What a nanobody needs to hold the cyanobacterial protein PatD

What is the target? It is PatD, a heterocyst frequency control protein from a cyanobacterium; heterocysts are the specialised nitrogen-fixing cells that some cyanobacteria form along their filaments. The sequence used here may be one domain of it.

Target sequence: MLPKSHFPLLSDWLNLLVEFQKIFTSNSDDIDQIFSQWRKIQNYLQTEIMTFEENNIDISAFPQWQSWQRETHRYWKLINTELLFWKSSVSPSTKQKRKESVLQHLQGMIQLTIKNQ

What is the binder? It is a nanobody, a single antibody domain that grips its target mainly through three loops, CDR1, CDR2 and CDR3. Its residues are numbered straight along the chain, not by an antibody scheme.

Starting nanobody: QVQLVESGGGLVQAGGSLRLSCAASGRTFSRYTMAWFRQAPGKEREFVAAVSRLGFTYYADSVKGRFTISRDNAKNTVFLQMNSLKPEDTAVYYCAAVYQYPGYPIKYEVAYWGQGTQVTVSS

Modelled complex:
Amino acid sequence: MLPKSHFPLLSDWLNLLVEFQKIFTSNSDDIDQIFSQWRKIQNYLQTEIMTFEENNIDISAFPQWQSWQRETHRYWKLINTELLFWKSSVSPSTKQKRKESVLQHLQGMIQLTIKNQ
Amino acid sequence: QVQLVESGGGLVQAGGSLRLSCAASGRTFSRYTMAWFRQAPGKEREFVAAVSRLGFTYYADSVKGRFTISRDNAKNTVFLQMNSLKPEDTAVYYCAAVYQYPGYPIKYEVAYWGQGTQVTVSS
């Protein structure tokens, strides 16, 4: 269970992910919009999530927070790689398959945050 | 560590508008989702609206389309613009700094309460 003091940070993380999910699902032809939103997610991860333990962590919640951070970062790296493969795909069937993989792992990252509250 | 002071309450006729302000003190204002709650006489305090750190907004069904919440992180201030006011909006309005539950946008635990400001809507 993640600490309640982190909920405003985690709620905005989810807001950014759900917004990306909506954009990527409904408008996959607008590459600039997709990667602009993905850049916002990357910046939030790096500046808000991965640095949080240094500033404000309750010692009793530290192992759960660290575990969640590591698992979330693994999801981000996987999705980032898959998103780049999707961008470079020319075959429509390969591109659709890579889009589905991105969305599947994105949903997993969203559920990781919801389940750990 | 956070103090919240509401202003802008008063008496207004039905159909009118009012803008509430909430000034926050403390360097950690930007860490909270900010919200407005209200309490009518003899009733439980109820959620009105919230705005996240990044500006995502949430509203109780009874105020959607009539009220607008916003925040100015540079001024440590949160606002509630109330339009098309009705007598049933009469209440003490409280500013709050909250822990918003991820994935449950209208579920909150309040970290800090303001003192409240009276809003009275006459028919």
């Amino acid at each position: 269970m993640l600490p309640k003091s982190h909920f405003p940070l985690l709620s905005d993380w989810l807001n950014l992910l759900v917004e990306f999910q909506k954009i990527f699902t409904s408008n996959s032809d607008d590459i600039d919009q997709i990667f602009s939103q993905w850049r916002k997610i990357q910046n939030y991860l790096q500046t808000e999530i991965m640095t949080f333990e240094e500033n404000n962590i309750d010692i009793s919640a530290f192992p759960q927070w660290q575990s969640w951070q590591r698992e979330t970062h693994r999801y981000w790296k996987l999705i980032n790689t898959e998103l780049l493969f999707w961008k470079s795909s020319v075959s429509p069937s390969t591109k659709q398959k890579r889009k589905e993989s991105v969305l599947q792992h994105l949903q997993g990252m969203i559920q990781l945050t919801i389940k750990n509250q | 560590q956070v103090q919240l002071v509401e202003s802008g309450g008063g008496l207004v006729q039905a159909g009118g508008s009012l803008r509430l302000s909430c000034a926050a003190s403390g360097r950690t204002f930007s860490r909270y989702t900010m919200a407005w709650f209200r309490q009518a006489p003899g009733k439980e305090r109820e959620f009105v609206a919230a705005v996240s750190r990044l500006g995502f907004t949430y509203y109780a069904d009874s105020v959607k389309g009539r009220f607008t919440i916003s925040r100015d992180n540079a001024k440590n201030t949160v606002f509630l613009q109330m339009n098309s006011l009705k007598p049933e909006d009469t209440a003490v309005y409280y500013c709050a700094a909250v822990y918003q539950y991820p994935g449950y946008p209208i579920k909150y635990e309040v970290a800090y309460w303001g003192q409240g400001t009276q809003v009275t809507v006459s028919s």

Where does it sit? The starting nanobody lies mostly against helical parts of PatD. Target residues F7, P8, L10 and L16 offer greasy surface, K4 and D12 offer charge, and S5, S11 and N15 are polar. Y44 lies close by, as does Q117 at the end of the chain. CDR2 covers the D12 to L16 stretch, while CDR3 runs over K4 to S11 and reaches Q117.

How far can the answers be trusted? All structures and binding outcomes described here are computed, not measured in a laboratory.

What happens when the nanobody carries F56L in CDR2 and Q100S in CDR3? Predicted binding is far weaker, and the starting nanobody remains the best design so far. Before the change, binder F56 packs against target N15, and the backbone of binder Q100 hydrogen-bonds to target S11. The model finds no trustworthy placement for the variant, so the new contacts cannot be read. Leucine lacks phenylalanine's aromatic ring, which may matter beside N15, but the two mutations are not separated.

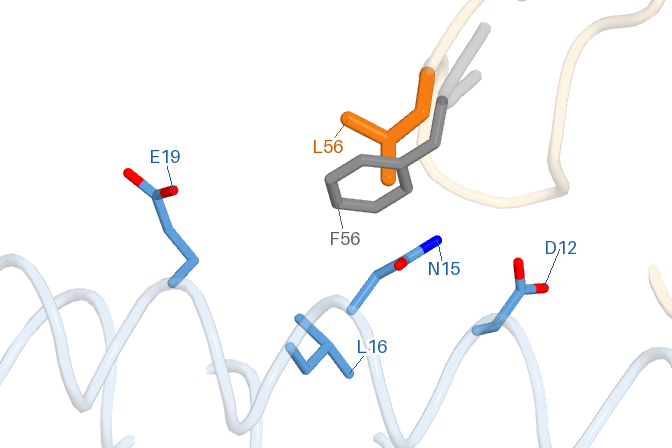
Close-up of F56L, with the old side chain in gray, the new one in orange and target residues D12, N15, L16 and E19 in blue. In every panel, a dashed line is a polar contact in that particular model; the discussion ignores those that don't recur across predictions.

What if R31K in CDR1 is combined with L54D in CDR2? The modelled interaction gets much weaker, so neither mutation is kept. Binder R31 starts with a hydrogen bond to target N56. Binder L54 packs against target D12, L16 and Y44, and its backbone also hydrogen-bonds to D12. No reliable docked arrangement emerges for the variant. Lysine keeps the positive charge at 31, whereas aspartate puts a negative charge near the acidic D12, where repulsion is likely. The share owed to each mutation stays unknown.

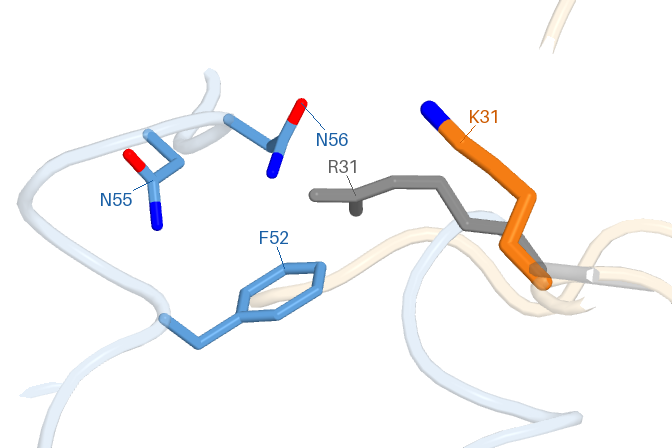
Close-up of R31K, with the variant laid onto the earlier design's pose and target residues F52, N55 and N56 drawn.

How does P102T, a single mutation in CDR3, compare? Predicted binding is far weaker, and the best design so far stays as it was. Binder P102 packs against target F7, L10 and Q117, while its backbone hydrogen-bonds to Q117. With threonine, the model cannot place the nanobody with confidence. A likely reading is that threonine, with its polar hydroxyl, does not replace proline's packing against F7 and L10.

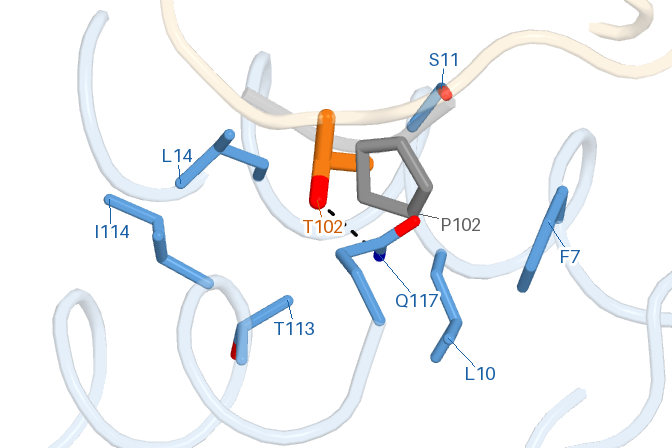
Close-up of P102T, with target residues F7, L10, S11, L14, T113, I114 and Q117 drawn.

What does R53V do in CDR2? The modelled interaction gets stronger, and this variant becomes the best design so far, with V53 carried forward. The result is surprising on contacts alone. Binder R53 packs against target P8, hydrogen-bonds to Y44 and forms a salt bridge with E48. V53 gives up all of these and keeps only the backbone hydrogen bond to D12. Elsewhere, binder R31 now packs against target F52. The contacts do not fully explain the gain; one possible reason is that an uncharged valine avoids the cost of pulling a charged arginine out of water.

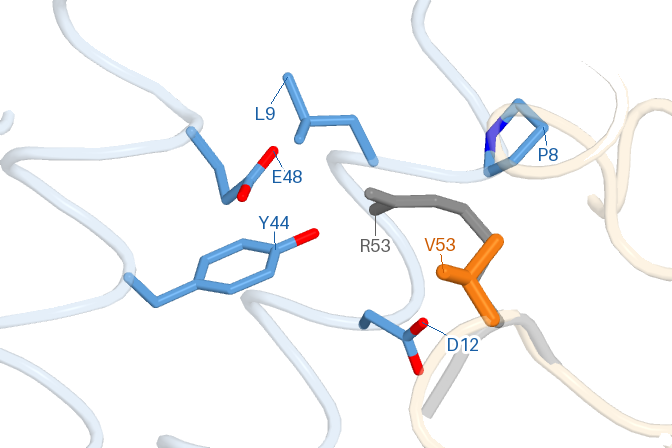
Close-up of R53V, with target residues P8, L9, D12, Y44 and E48 drawn.

What about T33F in CDR1? Predicted binding is essentially unchanged, so T33 stays. Binder T33 only grazes target P8, whereas F33 packs against P8, S11 and D12, and binder F56 gains a contact with E19. In exchange, binder R31 loses F52, Y99 loses F7 and Y104 loses Q117. The larger aromatic side chain makes more local contact, but the losses elsewhere probably offset it.

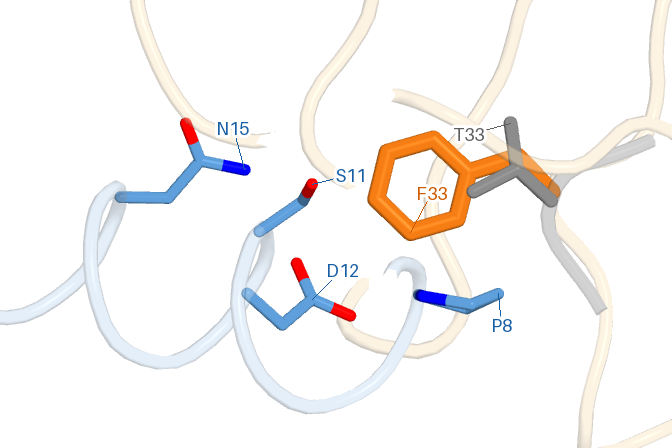
Close-up of T33F, with target residues P8, S11, D12 and N15 drawn.

What if CDR3 takes Q100F and I106G together? Predicted binding is weaker, and the best design so far does not change. The backbone of binder Q100 hydrogen-bonds to target S11; F100 loses that bond and makes only slight contact with F7 and S11. Position 106 has no lasting contact with the target before or after. A bulky aromatic may suit this spot less well than glutamine's polar side chain, though a contribution from I106G cannot be ruled out.

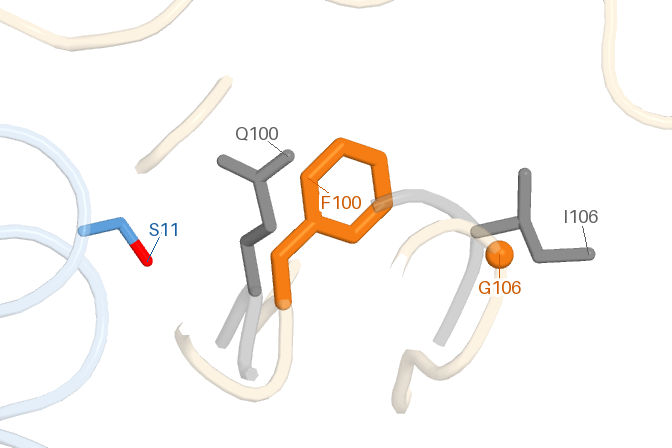
Close-up of Q100F and I106G, with target residue S11 drawn.

And Q100L together with P102V, again in CDR3? The modelled interaction gets much weaker, and both mutations are dropped. L100 keeps the backbone hydrogen bond to target S11. V102 also keeps its backbone bond to Q117, but its side chain leaves F7, L10 and Q117 and packs against S11 and L14 instead. Binder Y99 loses S5, and Y104 loses Q117. Valine is greasy too, so the loss at F7 and L10 seems a better clue than greasiness itself. This pair alone cannot say which mutation costs more.

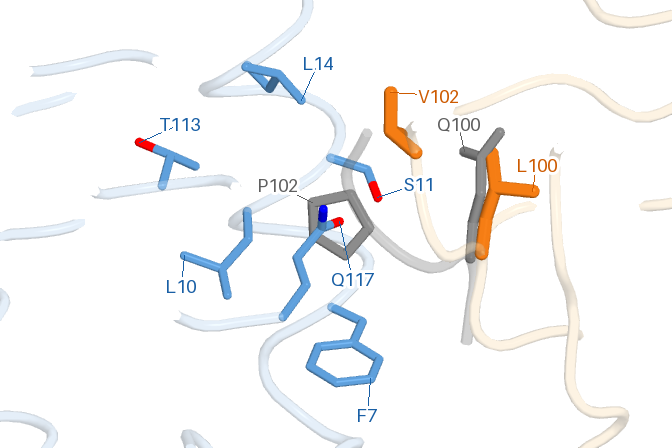
Close-up of P102V and Q100L, with target residues F7, L10, S11, L14, T113 and Q117 drawn.

How does Y104V in CDR3 fare? Predicted binding is weaker, and Y104 remains in the best design so far. The tyrosine packs against target Q117; the valine has no lasting contact with the target. The simplest inference is that valine is too small, and lacks the aromatic ring, to cover the same surface.

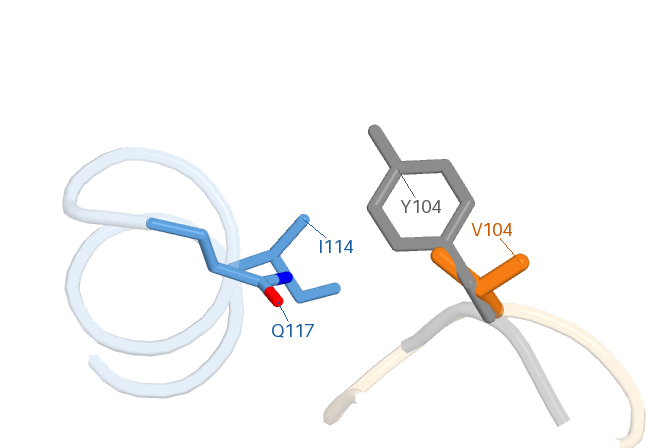
Close-up of Y104V, with target residues I114 and Q117 drawn.

What does Q100L do on its own? Predicted binding is far weaker, so Q100 is retained. This variant shows that the leucine by itself is enough for a large predicted loss. Yet L100 keeps the backbone hydrogen bond to target S11 and even packs against it. The visible losses lie nearby: binder Y99 no longer packs against F7, nor Y104 against Q117. Swapping a polar side chain for a greasy one beside the polar S11 may be part of the cause, but the contacts do not account for so large a drop.

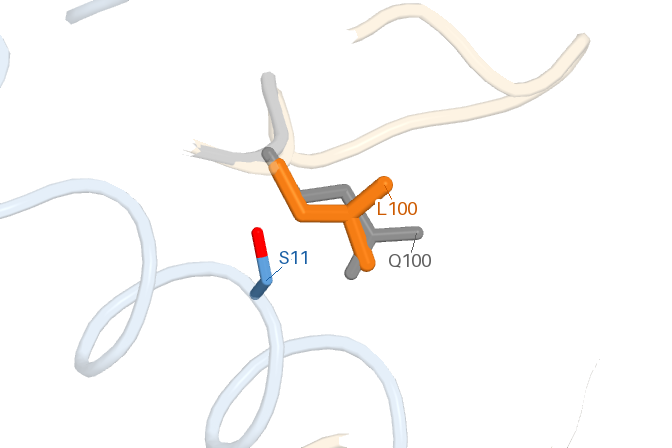
Close-up of Q100L, with target residue S11 drawn.

What if V53R in CDR2, which restores the original arginine, is joined by Q100F in CDR3? The modelled interaction gets much weaker, and V53 and Q100 both stay. Before the change, the backbones of these two binder residues hydrogen-bond to target D12 and S11 respectively. The variant gives no dependable pose, so their replacements cannot be traced. Arginine brings back the charge that valine removed, which may count against it, but the effect cannot be divided between the two positions.

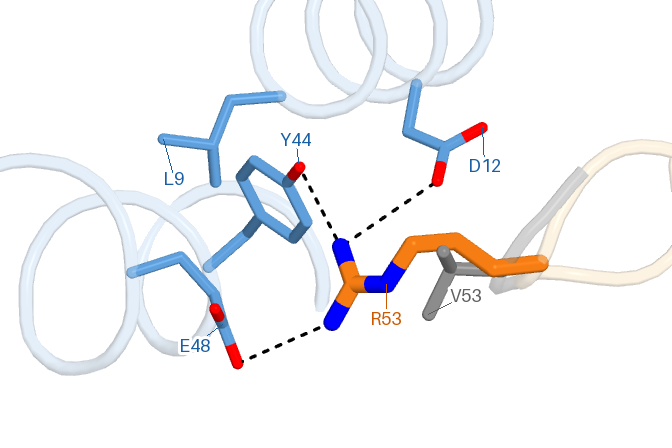
Close-up of V53R, with target residues L9, D12, Y44 and E48 drawn.

How does P102I behave alone in CDR3? Predicted binding is far weaker, and the best design so far keeps its proline. I102 holds the backbone hydrogen bond to target Q117, but its side chain trades F7, L10 and Q117 for L14 while still touching S11. Around it, binder Y99 loses S5 and F7, and Y104 loses Q117. Isoleucine is greasy but larger than proline, and it probably fails to make up for the lost packing on F7 and L10.

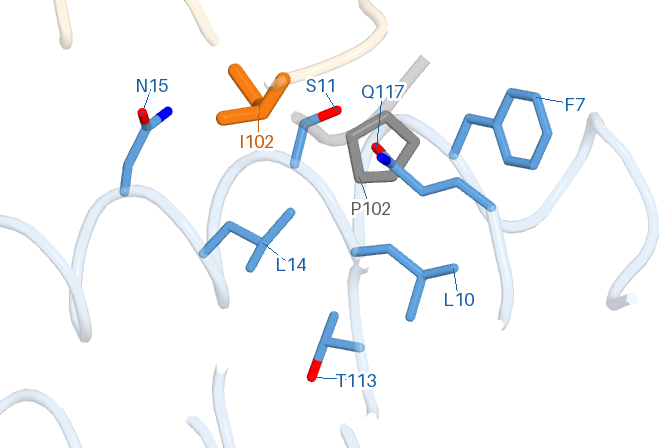
Close-up of P102I, with target residues F7, L10, S11, L14, N15, T113 and Q117 drawn.

Does P102Y give a different answer? Predicted binding is weaker, so P102 is kept here too. Y102 retains the backbone hydrogen bond to target Q117 and packs against L14, N15 and I114. It gives up proline's packing on F7, L10, S11 and Q117, and binder Y104 also leaves Q117. The large aromatic ring finds new partners, but these apparently do not compensate for the old ones.

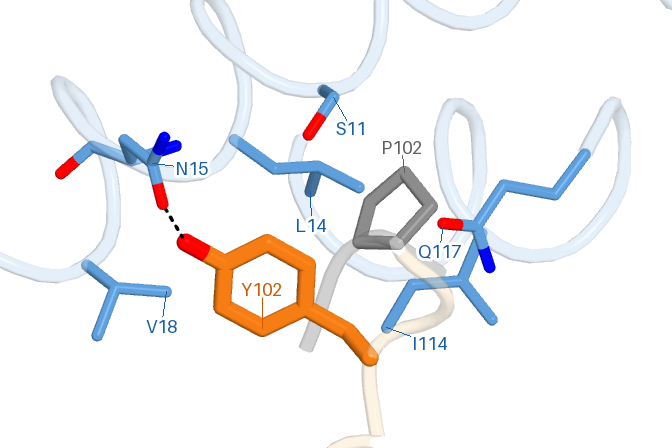
Close-up of P102Y, with the old binder laid onto the new pose and target residues S11, L14, N15, V18, I114 and Q117 drawn.

What happens with V98T, near the beginning of CDR3? The modelled interaction gets stronger, and T98 is carried forward in the new best design so far. Position 98 itself just brushes target P8 both before and after. The differences are further along the loop: binder Q100 now packs against S11, and Y104 moves from Q117 to L14, while Y99 loses F7. Threonine is close to valine in size but more polar, so an indirect effect on the loop is possible. The contacts do not establish the cause.

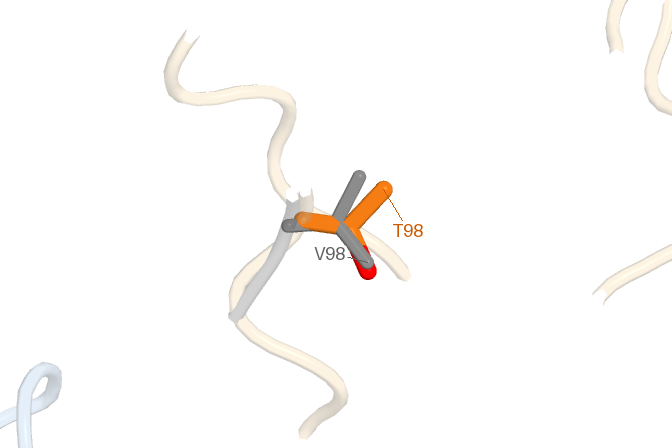
Close-up of V98T, where no target residue is close enough to be drawn.

What about Y104W and Y108F together in CDR3? Predicted binding is stronger, and both mutations enter the best design so far. Binder Y104 packs against target L14; W104 keeps that contact and adds V18 and I114. Position 108 has no lasting target contact with either residue. Tryptophan's larger aromatic surface plausibly helps to cover this greasy patch, but Y108F is not tested separately, so it may also contribute.

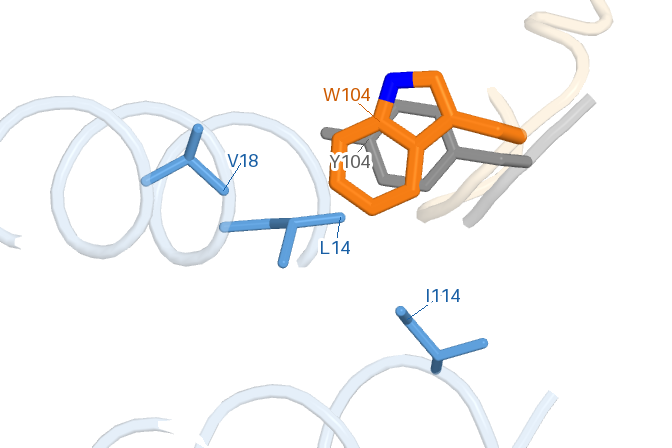
Close-up of Y104W, with target residues L14, V18 and I114 drawn.

How does Q100Y in CDR3 compare? The modelled interaction gets much weaker, and Q100 stays once more. Binder Q100 packs against target S11 and hydrogen-bonds to it through its backbone. With tyrosine, the model offers no placement that can be relied on. Tyrosine has a polar hydroxyl but is much bulkier than glutamine, so size may be the problem.

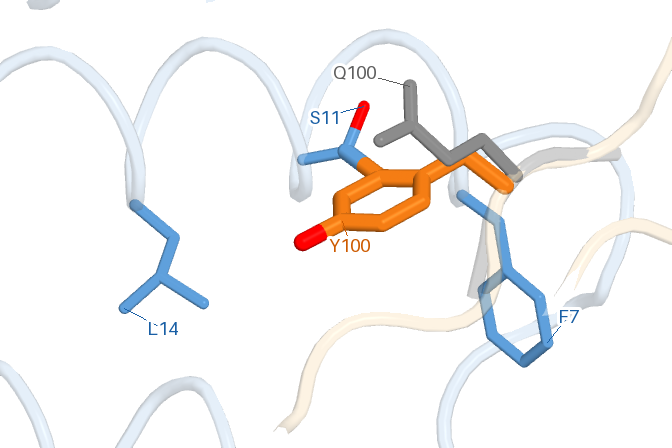
Close-up of Q100Y, with target residues F7, S11 and L14 drawn.

What if S52N in CDR2 is paired with P102Y in CDR3? Predicted binding is far weaker, and neither mutation is carried forward. Binder S52 hydrogen-bonds to target D12, and P102 packs against F7, L10 and Q117 with a backbone hydrogen bond to Q117. The variant's pose is too uncertain to show what replaces them. Tyrosine at 102 is already unfavorable by itself in the earlier background, which makes it a likely contributor; the effect of S52N remains unclear.

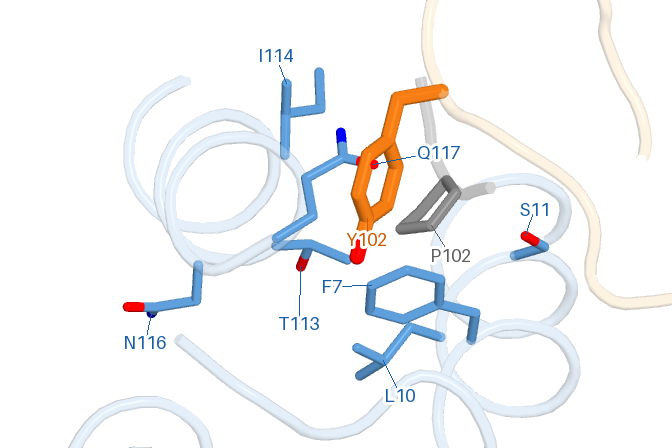
Close-up of P102Y, with the variant laid onto the earlier design's pose and target residues F7, L10, S11, T113, I114, N116 and Q117 drawn.

And T33D in CDR1 with F56Q in CDR2? The modelled interaction gets much weaker, leaving T33 and F56 in place. Binder T33 has only slight contact with target P8, while F56 packs against N15 and L16. Again the model does not commit to a pose. Glutamine lacks the aromatic ring that F56 lays against this surface, a plausible part of the loss, but T33D changes at the same time and adds a negative charge.

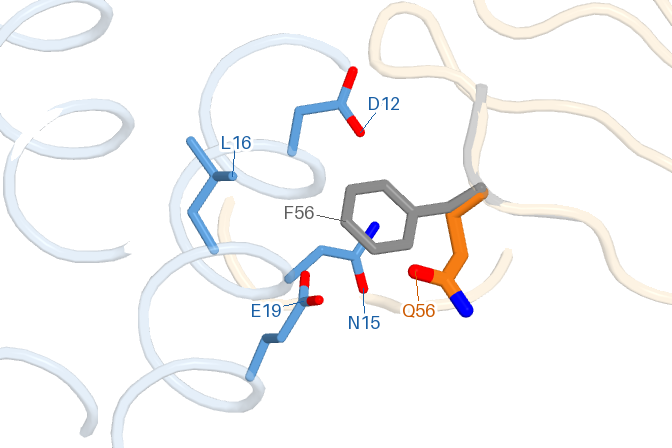
Close-up of F56Q, with the variant laid onto the earlier design's pose and target residues D12, N15, L16 and E19 drawn.

What does Y101F change in CDR3? Predicted binding is weaker, and Y101 is kept. The whole pose shifts. Binder Y101 packs against target F7, whereas F101 packs against N15 and hydrogen-bonds to S11 through its backbone. Binder F56 gains E19, Y99 swaps S5 for F7, and I106 gains I114, but Y58 loses its hydrogen bond to N15 and Q100 loses its backbone bond to S11. The mutation removes only a hydroxyl, so that polar group seems to matter, though the contacts do not show how.

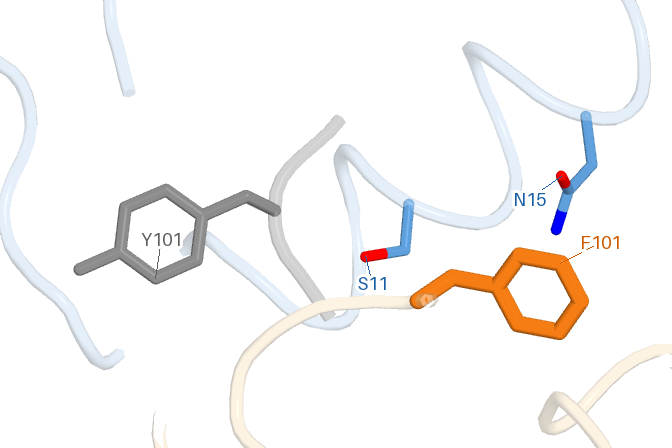
Close-up of Y101F, with the old binder laid onto the new pose and target residues S11 and N15 drawn.

Which design comes out best overall? It is the nanobody carrying R53V, V98T, Y104W and Y108F, and its predicted binding is far stronger than that of the starting nanobody.

Best nanobody: QVQLVESGGGLVQAGGSLRLSCAASGRTFSRYTMAWFRQAPGKEREFVAAVSVLGFTYYADSVKGRFTISRDNAKNTVFLQMNSLKPEDTAVYYCAATYQYPGWPIKFEVAYWGQGTQVTVSS

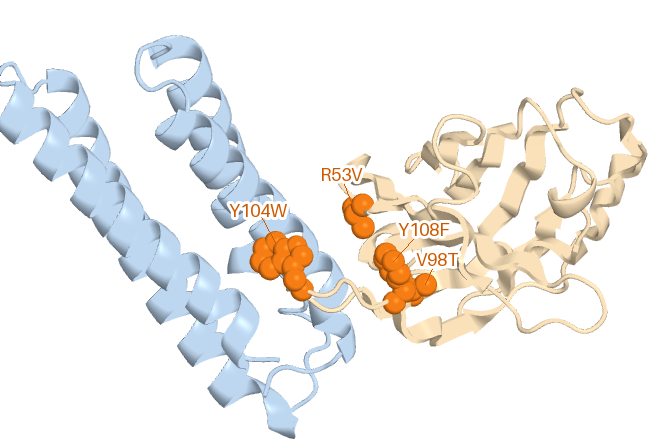
The whole final complex, with the target in pale blue, the binder in pale orange, and the side chains that differ from the start as orange spheres.

What, then, does this target want from a binder? The predictions favor proline at binder position 102, packed against target F7 and L10; threonine, isoleucine and tyrosine each lose ground there, even when the backbone bond to Q117 survives. They favor glutamine at 100, beside S11. Leucine and tyrosine are each strongly unfavorable alone, and phenylalanine and serine appear only in losing pairs.

At 104, a large aromatic side chain is favored over valine. Tryptophan covers L14, V18 and I114 in the best model, although its gain arrives together with Y108F. At 101, tyrosine is preferred to phenylalanine. At 98, threonine is preferred to valine for reasons the contacts leave open.

In CDR2, valine at 53 is favored over arginine despite fewer contacts, a reminder that an added salt bridge is not always a gain. Keeping L54 and F56 against D12, N15, L16 and Y44 is the cautious choice, as is keeping S52 bonded to D12, but their replacements are tested only in pairs. At 33, threonine and phenylalanine are predicted to serve about equally well. E109, which pairs with K4 through opposite charges, is never varied, so its importance is untested.

What should be avoided? The predictions weigh against swapping P102 for another greasy residue, replacing Q100 with a greasy or bulky one, and shrinking the side chain at 104. An acid at 54, near D12, also looks risky, though that is an inference from a paired change.